# Designing a minibinder against a Stenotrophomonas AraC family regulator

A single tryptophan stands out among the leucines and alanines of the helical surface considered here, offering a broad aromatic face amid smaller side chains. It lies in the N-terminal part of an AraC family transcriptional regulator from Stenotrophomonas, and the sequence shown may be just one domain of that protein.

Target sequence: MQTLHHLQPLAARLHRDPVVSAVLTALWCSTQADACLPGFLEHGAQVLLHRLRQLAGQPREARGTTSALSARRLRQLEAYIDAQHGRALTVPQLAAAVQMETATFSRALRAATGLPPYAFLTQRRMHWARTELAQGRRVTDVALASGYASPSKFSAAFRRVLGCSPSAWIAQSRTR

Starting binder, a 77-residue minibinder: DDFFSDTLKEVEEKEKSDDKKNSKKDFLRFLFKAFDMFRKGRKAIQQSDDPDERKEGEEEQQSDFLKIFLRILLRYS

Predicted structure:
Amino acid sequence: MQTLHHLQPLAARLHRDPVVSAVLTALWCSTQADACLPGFLEHGAQVLLHRLRQLAGQPREARGTTSALSARRLRQLEAYIDAQHGRALTVPQLAAAVQMETATFSRALRAATGLPPYAFLTQRRMHWARTELAQGRRVTDVALASGYASPSKFSAAFRRVLGCSPSAWIAQSRTR
Amino acid sequence: DDFFSDTLKEVEEKEKSDDKKNSKKDFLRFLFKAFDMFRKGRKAIQQSDDPDERKEGEEEQQSDFLKIFLRILLRYS
Repeated sequence: MQTLHHLQPLAARLHRDPVVSAVLTALWCSTQADACLPGFLEHGAQVLLHRLRQLAGQPREARGTTSALSARRLRQLEAYIDAQHGRALTVPQLAAAVQMETATFSRALRAATGLPPYAFLTQRRMHWARTELAQGRRVTDVALASGYASPSKFSAAFRRVLGCSPSAWIAQSRTR
Repeated sequence: DDFFSDTLKEVEEKEKSDDKKNSKKDFLRFLFKAFDMFRKGRKAIQQSDDPDERKEGEEEQQSDFLKIFLRILLRYS
């Protein structure tokens, strides 16, 4: 089975598909329910599978296009984020860094990466943080440089993005 | 350390198996496991007293929900 990263262009298309969006939203909303509804989940999943097969059989569209954020602008965004350690960055600031209006930027970034802007920023910073922690920098220093005033919020975000705590990552990287 | 990481690891291990005859049973099992994981995670986030933490947690959980569900769906489609 192939890895998920070559599926990212399809994932971006799926966010905009009305059937996929509606069913995923319904499933997401149902996670707040008091009871698990296995029949609802099973039928929702079957609708999604059917829709995925329909979409796989369709010609690719240049939809969403204002166009996906270009490779050049994506590199520019990444360089901007990497240069701004320790700063709280906002979505308007990210858009300005690539000379785009905020709403257009948000759609273009999602089309290119499958992520909303704040999630993209967080993911970029957590991957950077992982590298810095492996190099021996202190957790509190890396948290501040990642834009977190609270080490506990940094640790929660690190765990959500990278799948382990900062402490576990450090211990793992040192035993190698 | 967290159940999200454990679920992704299990899905990755099944991706290596290539056992196509078991795919619908595995699909439903992983789908229910992922759904229950997100139900519990959202419930925990909603217990926070900090509105900014709730919003950040909700957005991150929703993004992870999409990634995991799409991975399961595409593996077994």

All structures and binding changes described here are predictions of a computational model, not experimental observations. Each mutant is compared with the parent sequence, meaning the best design up to that point. The model cannot place the starting binder on the target with confidence, so its residues begin without assignable contacts.

## Phe27 to Lys, Leu28 to Glu and Phe35 to Asp

Three hydrophobic residues in the binder's second helix, none with a known partner on the target, become charged. The mutant is less likely to bind, by the model, and is set aside. Its placement is also uncertain. Adding so much charge at once may remove useful nonpolar surface or unsettle the helix, but no single substitution can be blamed.

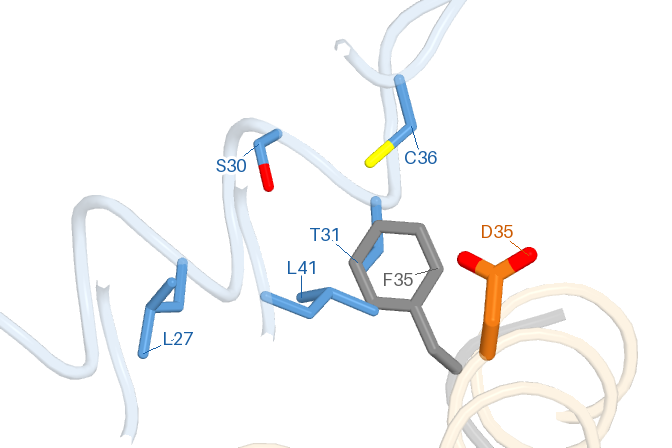
Phe35 to Asp near target Leu27, Ser30, Thr31, Cys36 and Leu41, with the old side chain in gray, the new one in orange and target residues in blue. Here and below, any dashes link polar atoms that lie close in one sampled model; the description keeps to bonds found in a majority of the models.

## Asp50 to Tyr and Arg71 to Tyr

Tyrosine replaces binder Asp50, in a loop, and Arg71, in the third helix. The modelled interface is essentially unchanged, and the parent sequence stays. The two added rings do not give the binder a defined place on the target.

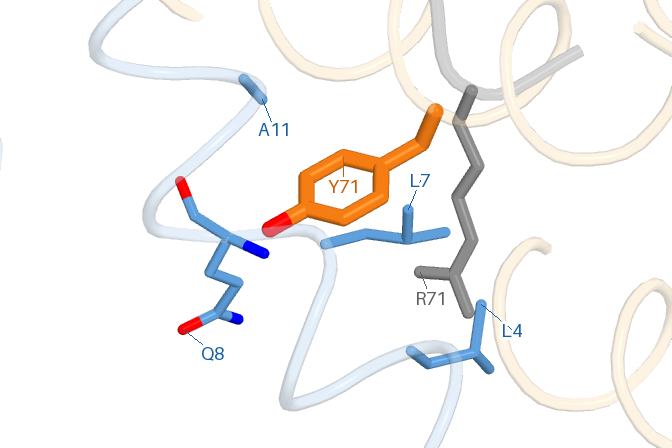
Arg71 to Tyr, shown with target Leu4, Leu7, Gln8 and Ala11.

## Asp1 to Gln, Leu31 to Ile and Asp50 to Trp

This mutant alters the binder's N-terminal Asp1, Leu31 in the second helix and loop residue Asp50. The combination is computed to be unfavorable and is dropped. Isoleucine suits a helix somewhat less well than leucine, but with no reliable docking there are no contacts to explain the result.

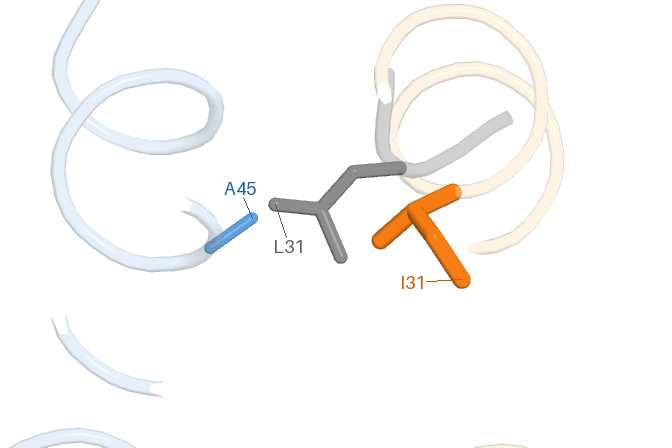
Leu31 to Ile beside target Ala45.

## Phe38 to Leu, Arg42 to Met and Arg71 to Leu

Binder Phe38 loses its ring and Arg42 its charge, both in the second helix, while Arg71 in the third becomes aliphatic. The modelled interface deteriorates, so the parent sequence remains. The binder still has no settled position, and a helpful substitution could easily be masked by its companions.

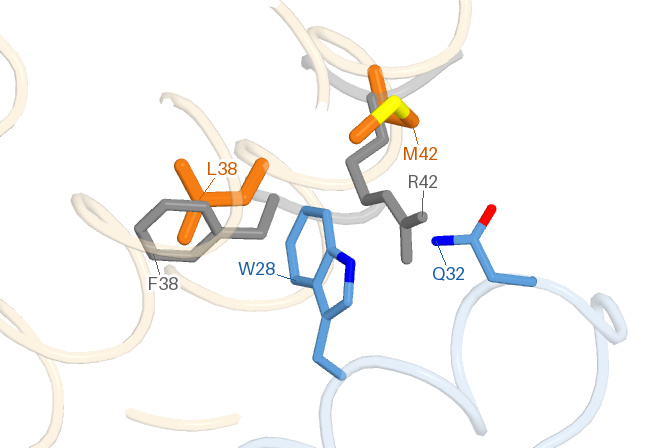
Arg42 to Met and Phe38 to Leu, with target Trp28 and Gln32.

## Asp18 to Glu and Arg71 to Tyr

Binder loop residue Asp18 gains a methylene while keeping its charge, and Arg71 again becomes tyrosine. By the model, this mutant is about as likely to bind as the parent sequence, which is retained. In neither pairing is Tyr71 enough to anchor the binder.

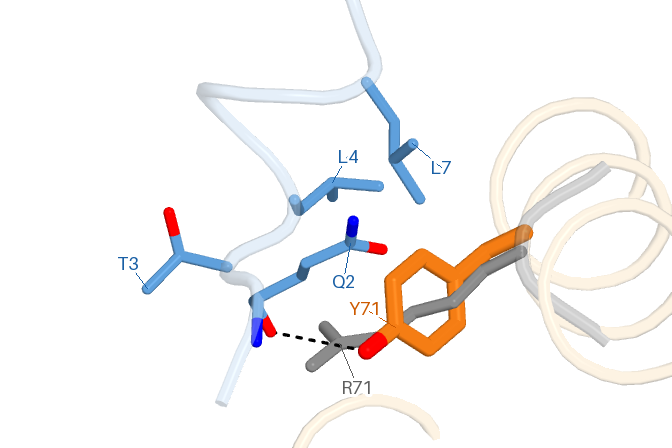
Arg71 to Tyr alongside target Gln2, Thr3, Leu4 and Leu7.

## Ser5 to Asp, Gln62 to Lys and Leu66 to Pro

The binder's first helix changes at Ser5, and its third at Gln62 and Leu66. These substitutions are computed to be unfavorable and are not kept. No dependable complex emerges. Proline is a plausible culprit, since it cannot donate the backbone hydrogen bond a helix needs, though it is not tested alone.

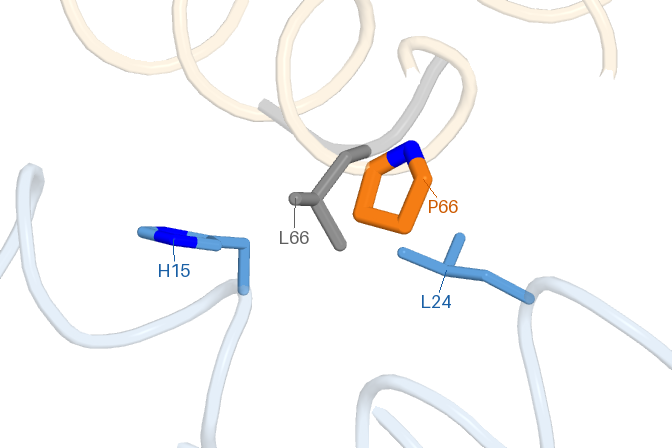
Leu66 to Pro, with target His15 and Leu24.

## Arg42 to Gln, Glu59 to Tyr and Arg75 to Tyr

Three charged binder residues become neutral: Arg42 in the second helix, and Glu59 and Arg75 in the third. Binding becomes less likely, by the model, and the mutant is discarded. Its position remains uncertain. Both mutants that remove Arg42 fare worse, which suggests a role for it, although each carries other substitutions.

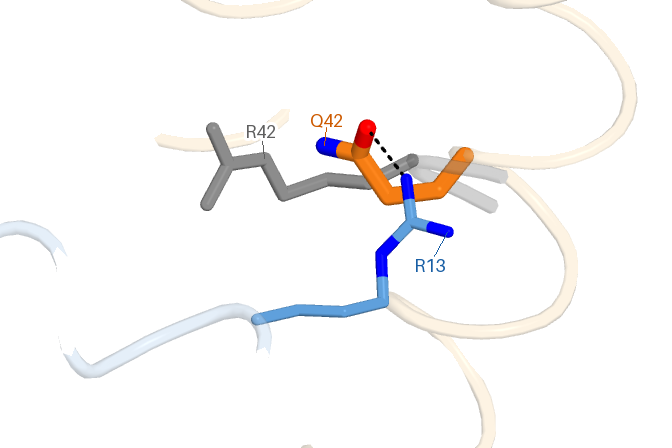
Arg42 to Gln near target Arg13.

## Phe32 to Ser and Gln62 to Trp

The binder gives up an aromatic ring at Phe32 in its second helix and gains one at Gln62 in its third. The modelled interface deteriorates, leaving the starting design as the parent sequence. Without a trustworthy placement, the cause is unclear.

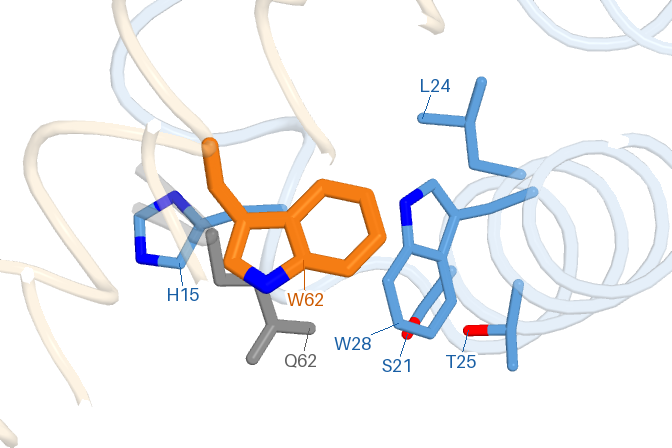
Gln62 to Trp, shown with target His15, Ser21, Leu24, Thr25 and Trp28.

## Leu66 to Lys and Arg71 to Leu

In the binder's third helix, Leu66 becomes charged and Arg71 becomes hydrophobic, and neither has assignable contacts beforehand. The pair is computed to be favorable, and this mutant becomes the parent sequence.

The binder now docks in a defined way. Lys66 lies against target Leu24 and Thr25 and hydrogen-bonds to Thr25, while Leu71 nestles against target Leu7, Gln8 and Ala11. Lysine probably suits its spot because its hydrocarbon stem can cover a leucine while its tip reaches a polar partner. Leucine, in turn, matches a largely nonpolar patch. Leu71 also appeared in an earlier unfavorable mutant, so its value may depend on the accompanying substitutions.

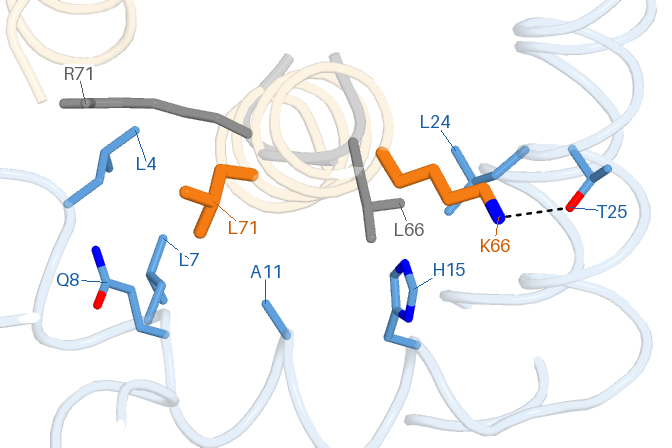
Arg71 to Leu and Leu66 to Lys, with target Leu7, Gln8, Ala11, Leu24 and Thr25.

## Leu31 to Val, Phe65 to Leu and Leu70 to Ala

Three hydrophobic binder side chains shrink. In the parent sequence, Leu31 only grazes target Leu41 and Ala45, while Phe65 rests on target Leu27 and Trp28. Leu70 fits among target Ala11, Leu14, His15 and Val20.

The modelled interface deteriorates sharply, and the mutant is abandoned. The defined docking is lost altogether. Smaller side chains at positions 65 and 70 probably leave gaps where the third helix meets the target, although the cost cannot be divided among the substitutions.

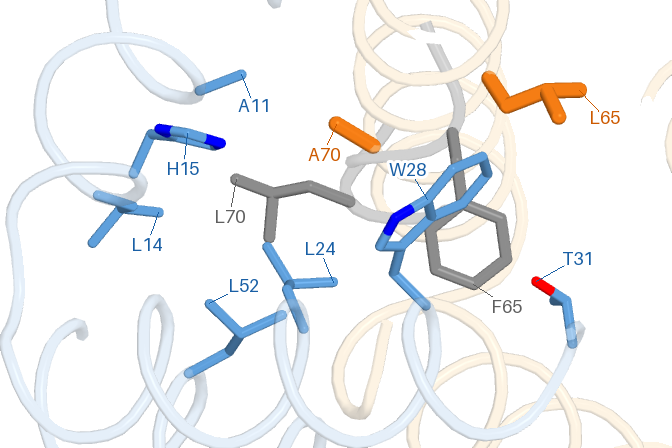
Leu70 to Ala and Phe65 to Leu, with target Ala11, Leu14, His15, Leu24 and Trp28.

## Phe27 to Met and Phe35 to Thr

Two phenylalanines in the binder's second helix are replaced. Phe27 makes only slight contact with target Leu49, whereas Phe35 lies against target Ser30, Thr31, Cys36 and Leu41. This mutant is more likely to bind, by the model, and both substitutions are carried forward.

Met27 now packs properly against Leu49, while Thr35 merely brushes Thr31, Cys36 and Leu41. The whole binder shifts: its Phe32 reaches target Cys36, its Arg39 reaches target Ala35, and its Tyr76 leaves target Leu49. Flexible methionine may fit Leu49 better than a rigid ring, and less bulk at position 35 may let the helix resettle. Either could account for the gain.

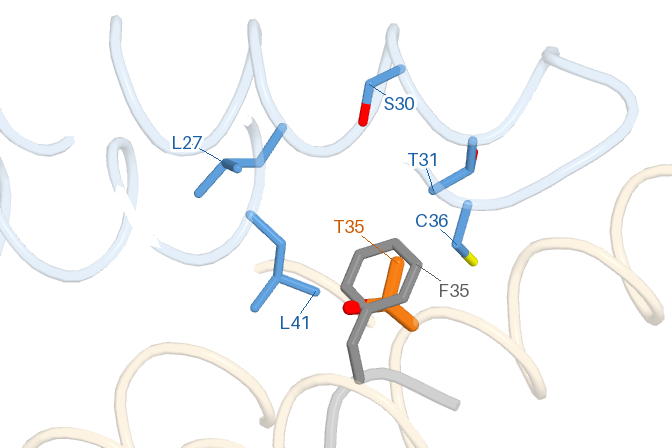
Phe35 to Thr among target Leu27, Ser30, Thr31, Cys36 and Leu41.

## Asp2 to Pro and Arg39 to Lys

Binder Asp2, at the start of the first helix, has no lasting contact with the target. Arg39, in the second, touches target Thr31, Asp34 and Ala35 and hydrogen-bonds to the Asp34 backbone. The substitutions are computed to be roughly neutral, so the parent sequence stands.

Pro2 also stays clear of the target, and Lys39 keeps only the Thr31 contact. Elsewhere, binder Lys24 gains a salt bridge with target Glu42, and binder Phe32 loses touch with target Cys36. These changes may offset one another, or the arginine's hydrogen bond may simply be worth little.

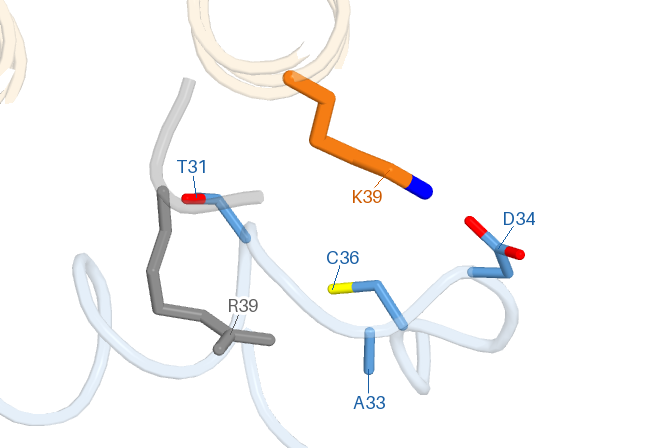
Arg39 to Lys beside target Thr31, Ala33, Asp34 and Cys36.

## Gln62 to Phe, Phe65 to Leu and Phe69 to Ile

These positions run along one face of the binder's third helix. Gln62 leans on target Trp28, and Phe65 covers target Leu27, Trp28 and Thr31. Phe69 sits among target Leu24, Leu27, Leu41 and Leu48.

By the model, the mutant is far less likely to bind, and it is rejected. The binder can no longer be placed with confidence. Isoleucine probably underfills the leucine cluster, and a new ring at position 62 does not make up the loss. Both mutants carrying Leu65 lose their docking, which points to a need for phenylalanine there without isolating it.

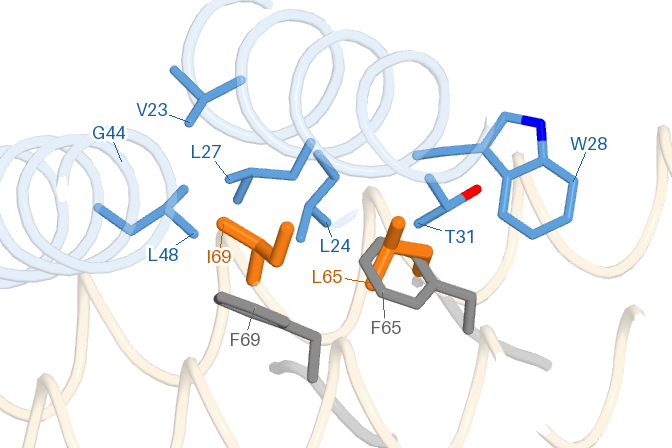
Phe69 to Ile and Phe65 to Leu, with target Leu24, Leu27, Trp28, Thr31 and Leu48.

## Thr35 to His, Phe38 to Ala and Arg39 to Lys

In the binder's second helix, Thr35 lightly touches target Thr31, Cys36 and Leu41, and Phe38 skims target Trp28. Arg39 still contacts target Thr31, Asp34 and Ala35. With all three replaced, the modelled interface improves, giving a new parent sequence.

His35 hydrogen-bonds to target Ser30 and packs against Thr31 and Leu41. Ala38 makes faint contact with Trp28 and Thr31, Lys39 retains only Thr31, and binder Phe32 slips off target Cys36. Histidine plausibly suits this partly polar spot by combining a ring for packing with hydrogen-bonding nitrogens, a combination that Phe, Thr and Asp lack. Lys39 was part of a neutral mutant earlier, so His35 and Ala38 are the likelier contributors.

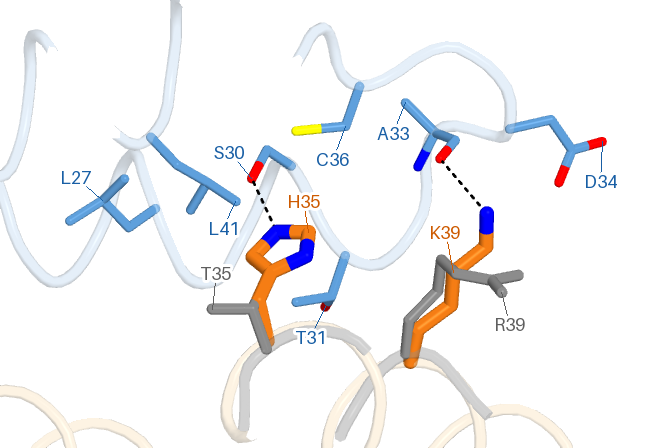
Arg39 to Lys and Thr35 to His, with target Leu27, Ser30, Thr31, Asp34 and Leu41.

## Asp1 to Ser, Phe32 to Arg and Lys67 to Asn

Binder Asp1 has no steady partner on the target. Phe32, in the second helix, rests on target Leu41, and Lys67, in the third, just reaches target His15. The set is computed to be favorable and is adopted.

Arg32 keeps the Leu41 contact and adds a salt bridge to target Glu42. Asn67 hydrogen-bonds to target Gln8, while Ser1 remains away from the interface. Arginine seems suited to a place where a leucine adjoins an acid, since its long stem can pack, as serine's short side chain cannot, while its charged end pairs. Both new polar contacts may contribute.

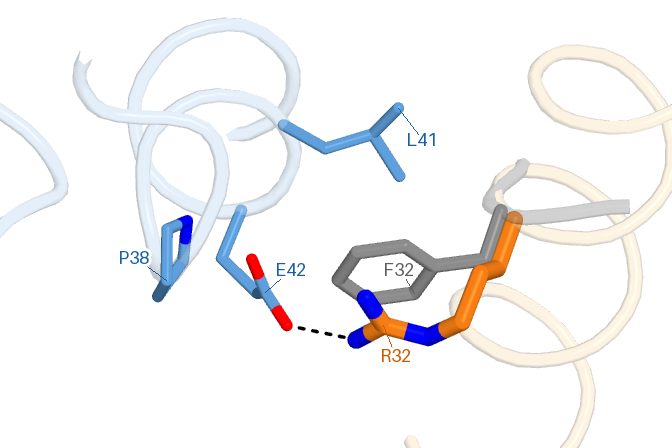
Phe32 to Arg beside target Pro38, Leu41 and Glu42.

## What this target wants from a binder

That mutant is the best design overall. It has a confidently modelled interface and, by the model, is far more likely to bind than the starting design. It carries Ser1, Met27, Arg32, His35, Ala38, Lys39, Lys66, Asn67 and Leu71.

Final binder sequence: SDFFSDTLKEVEEKEKSDDKKNSKKDMLRFLRKAHDMAKKGRKAIQQSDDPDERKEGEEEQQSDFKNIFLLILLRYS

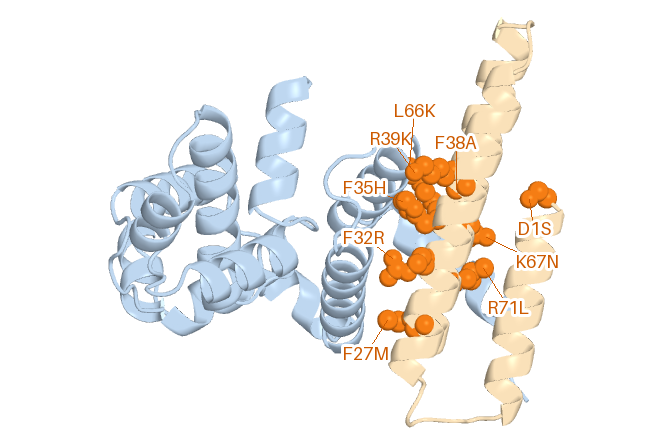
The final complex, with the target in pale blue, the binder in pale orange and side chains that differ from the start as orange spheres.

The predictions favor a hydrophobic core built on the binder's third helix. It calls for large aromatic side chains at positions 65 and 69, with Phe65 on target Leu27 and Trp28 and Phe69 in the neighboring leucine cluster. Binder leucines 70, 71 and 74 cover the target helix running from Leu7 to His15, and Leu73 meets target Ala45, Leu48 and Leu49. From the second helix, flexible Met27 adds packing on target Leu49.

Around that core, the model favors side chains that both pack and make polar bonds: binder Lys66 at target Thr25, His35 at target Ser30 and the Leu27 backbone, and Arg32 at target Glu42. Binder Arg42 lies against target Trp28 and hydrogen-bonds to its backbone and to Thr31 and Gln32, while binder Asn67 offers a short amide to target Gln8. Position 38 tolerates alanine, and position 39 accepts lysine or arginine.

Since every mutant combines substitutions, the warnings are inferences. The predictions argue most strongly against shrinking binder Phe65, Phe69 or Leu70, and more tentatively against removing Arg42, putting proline in the third helix or charging positions 27, 28 and 35 together.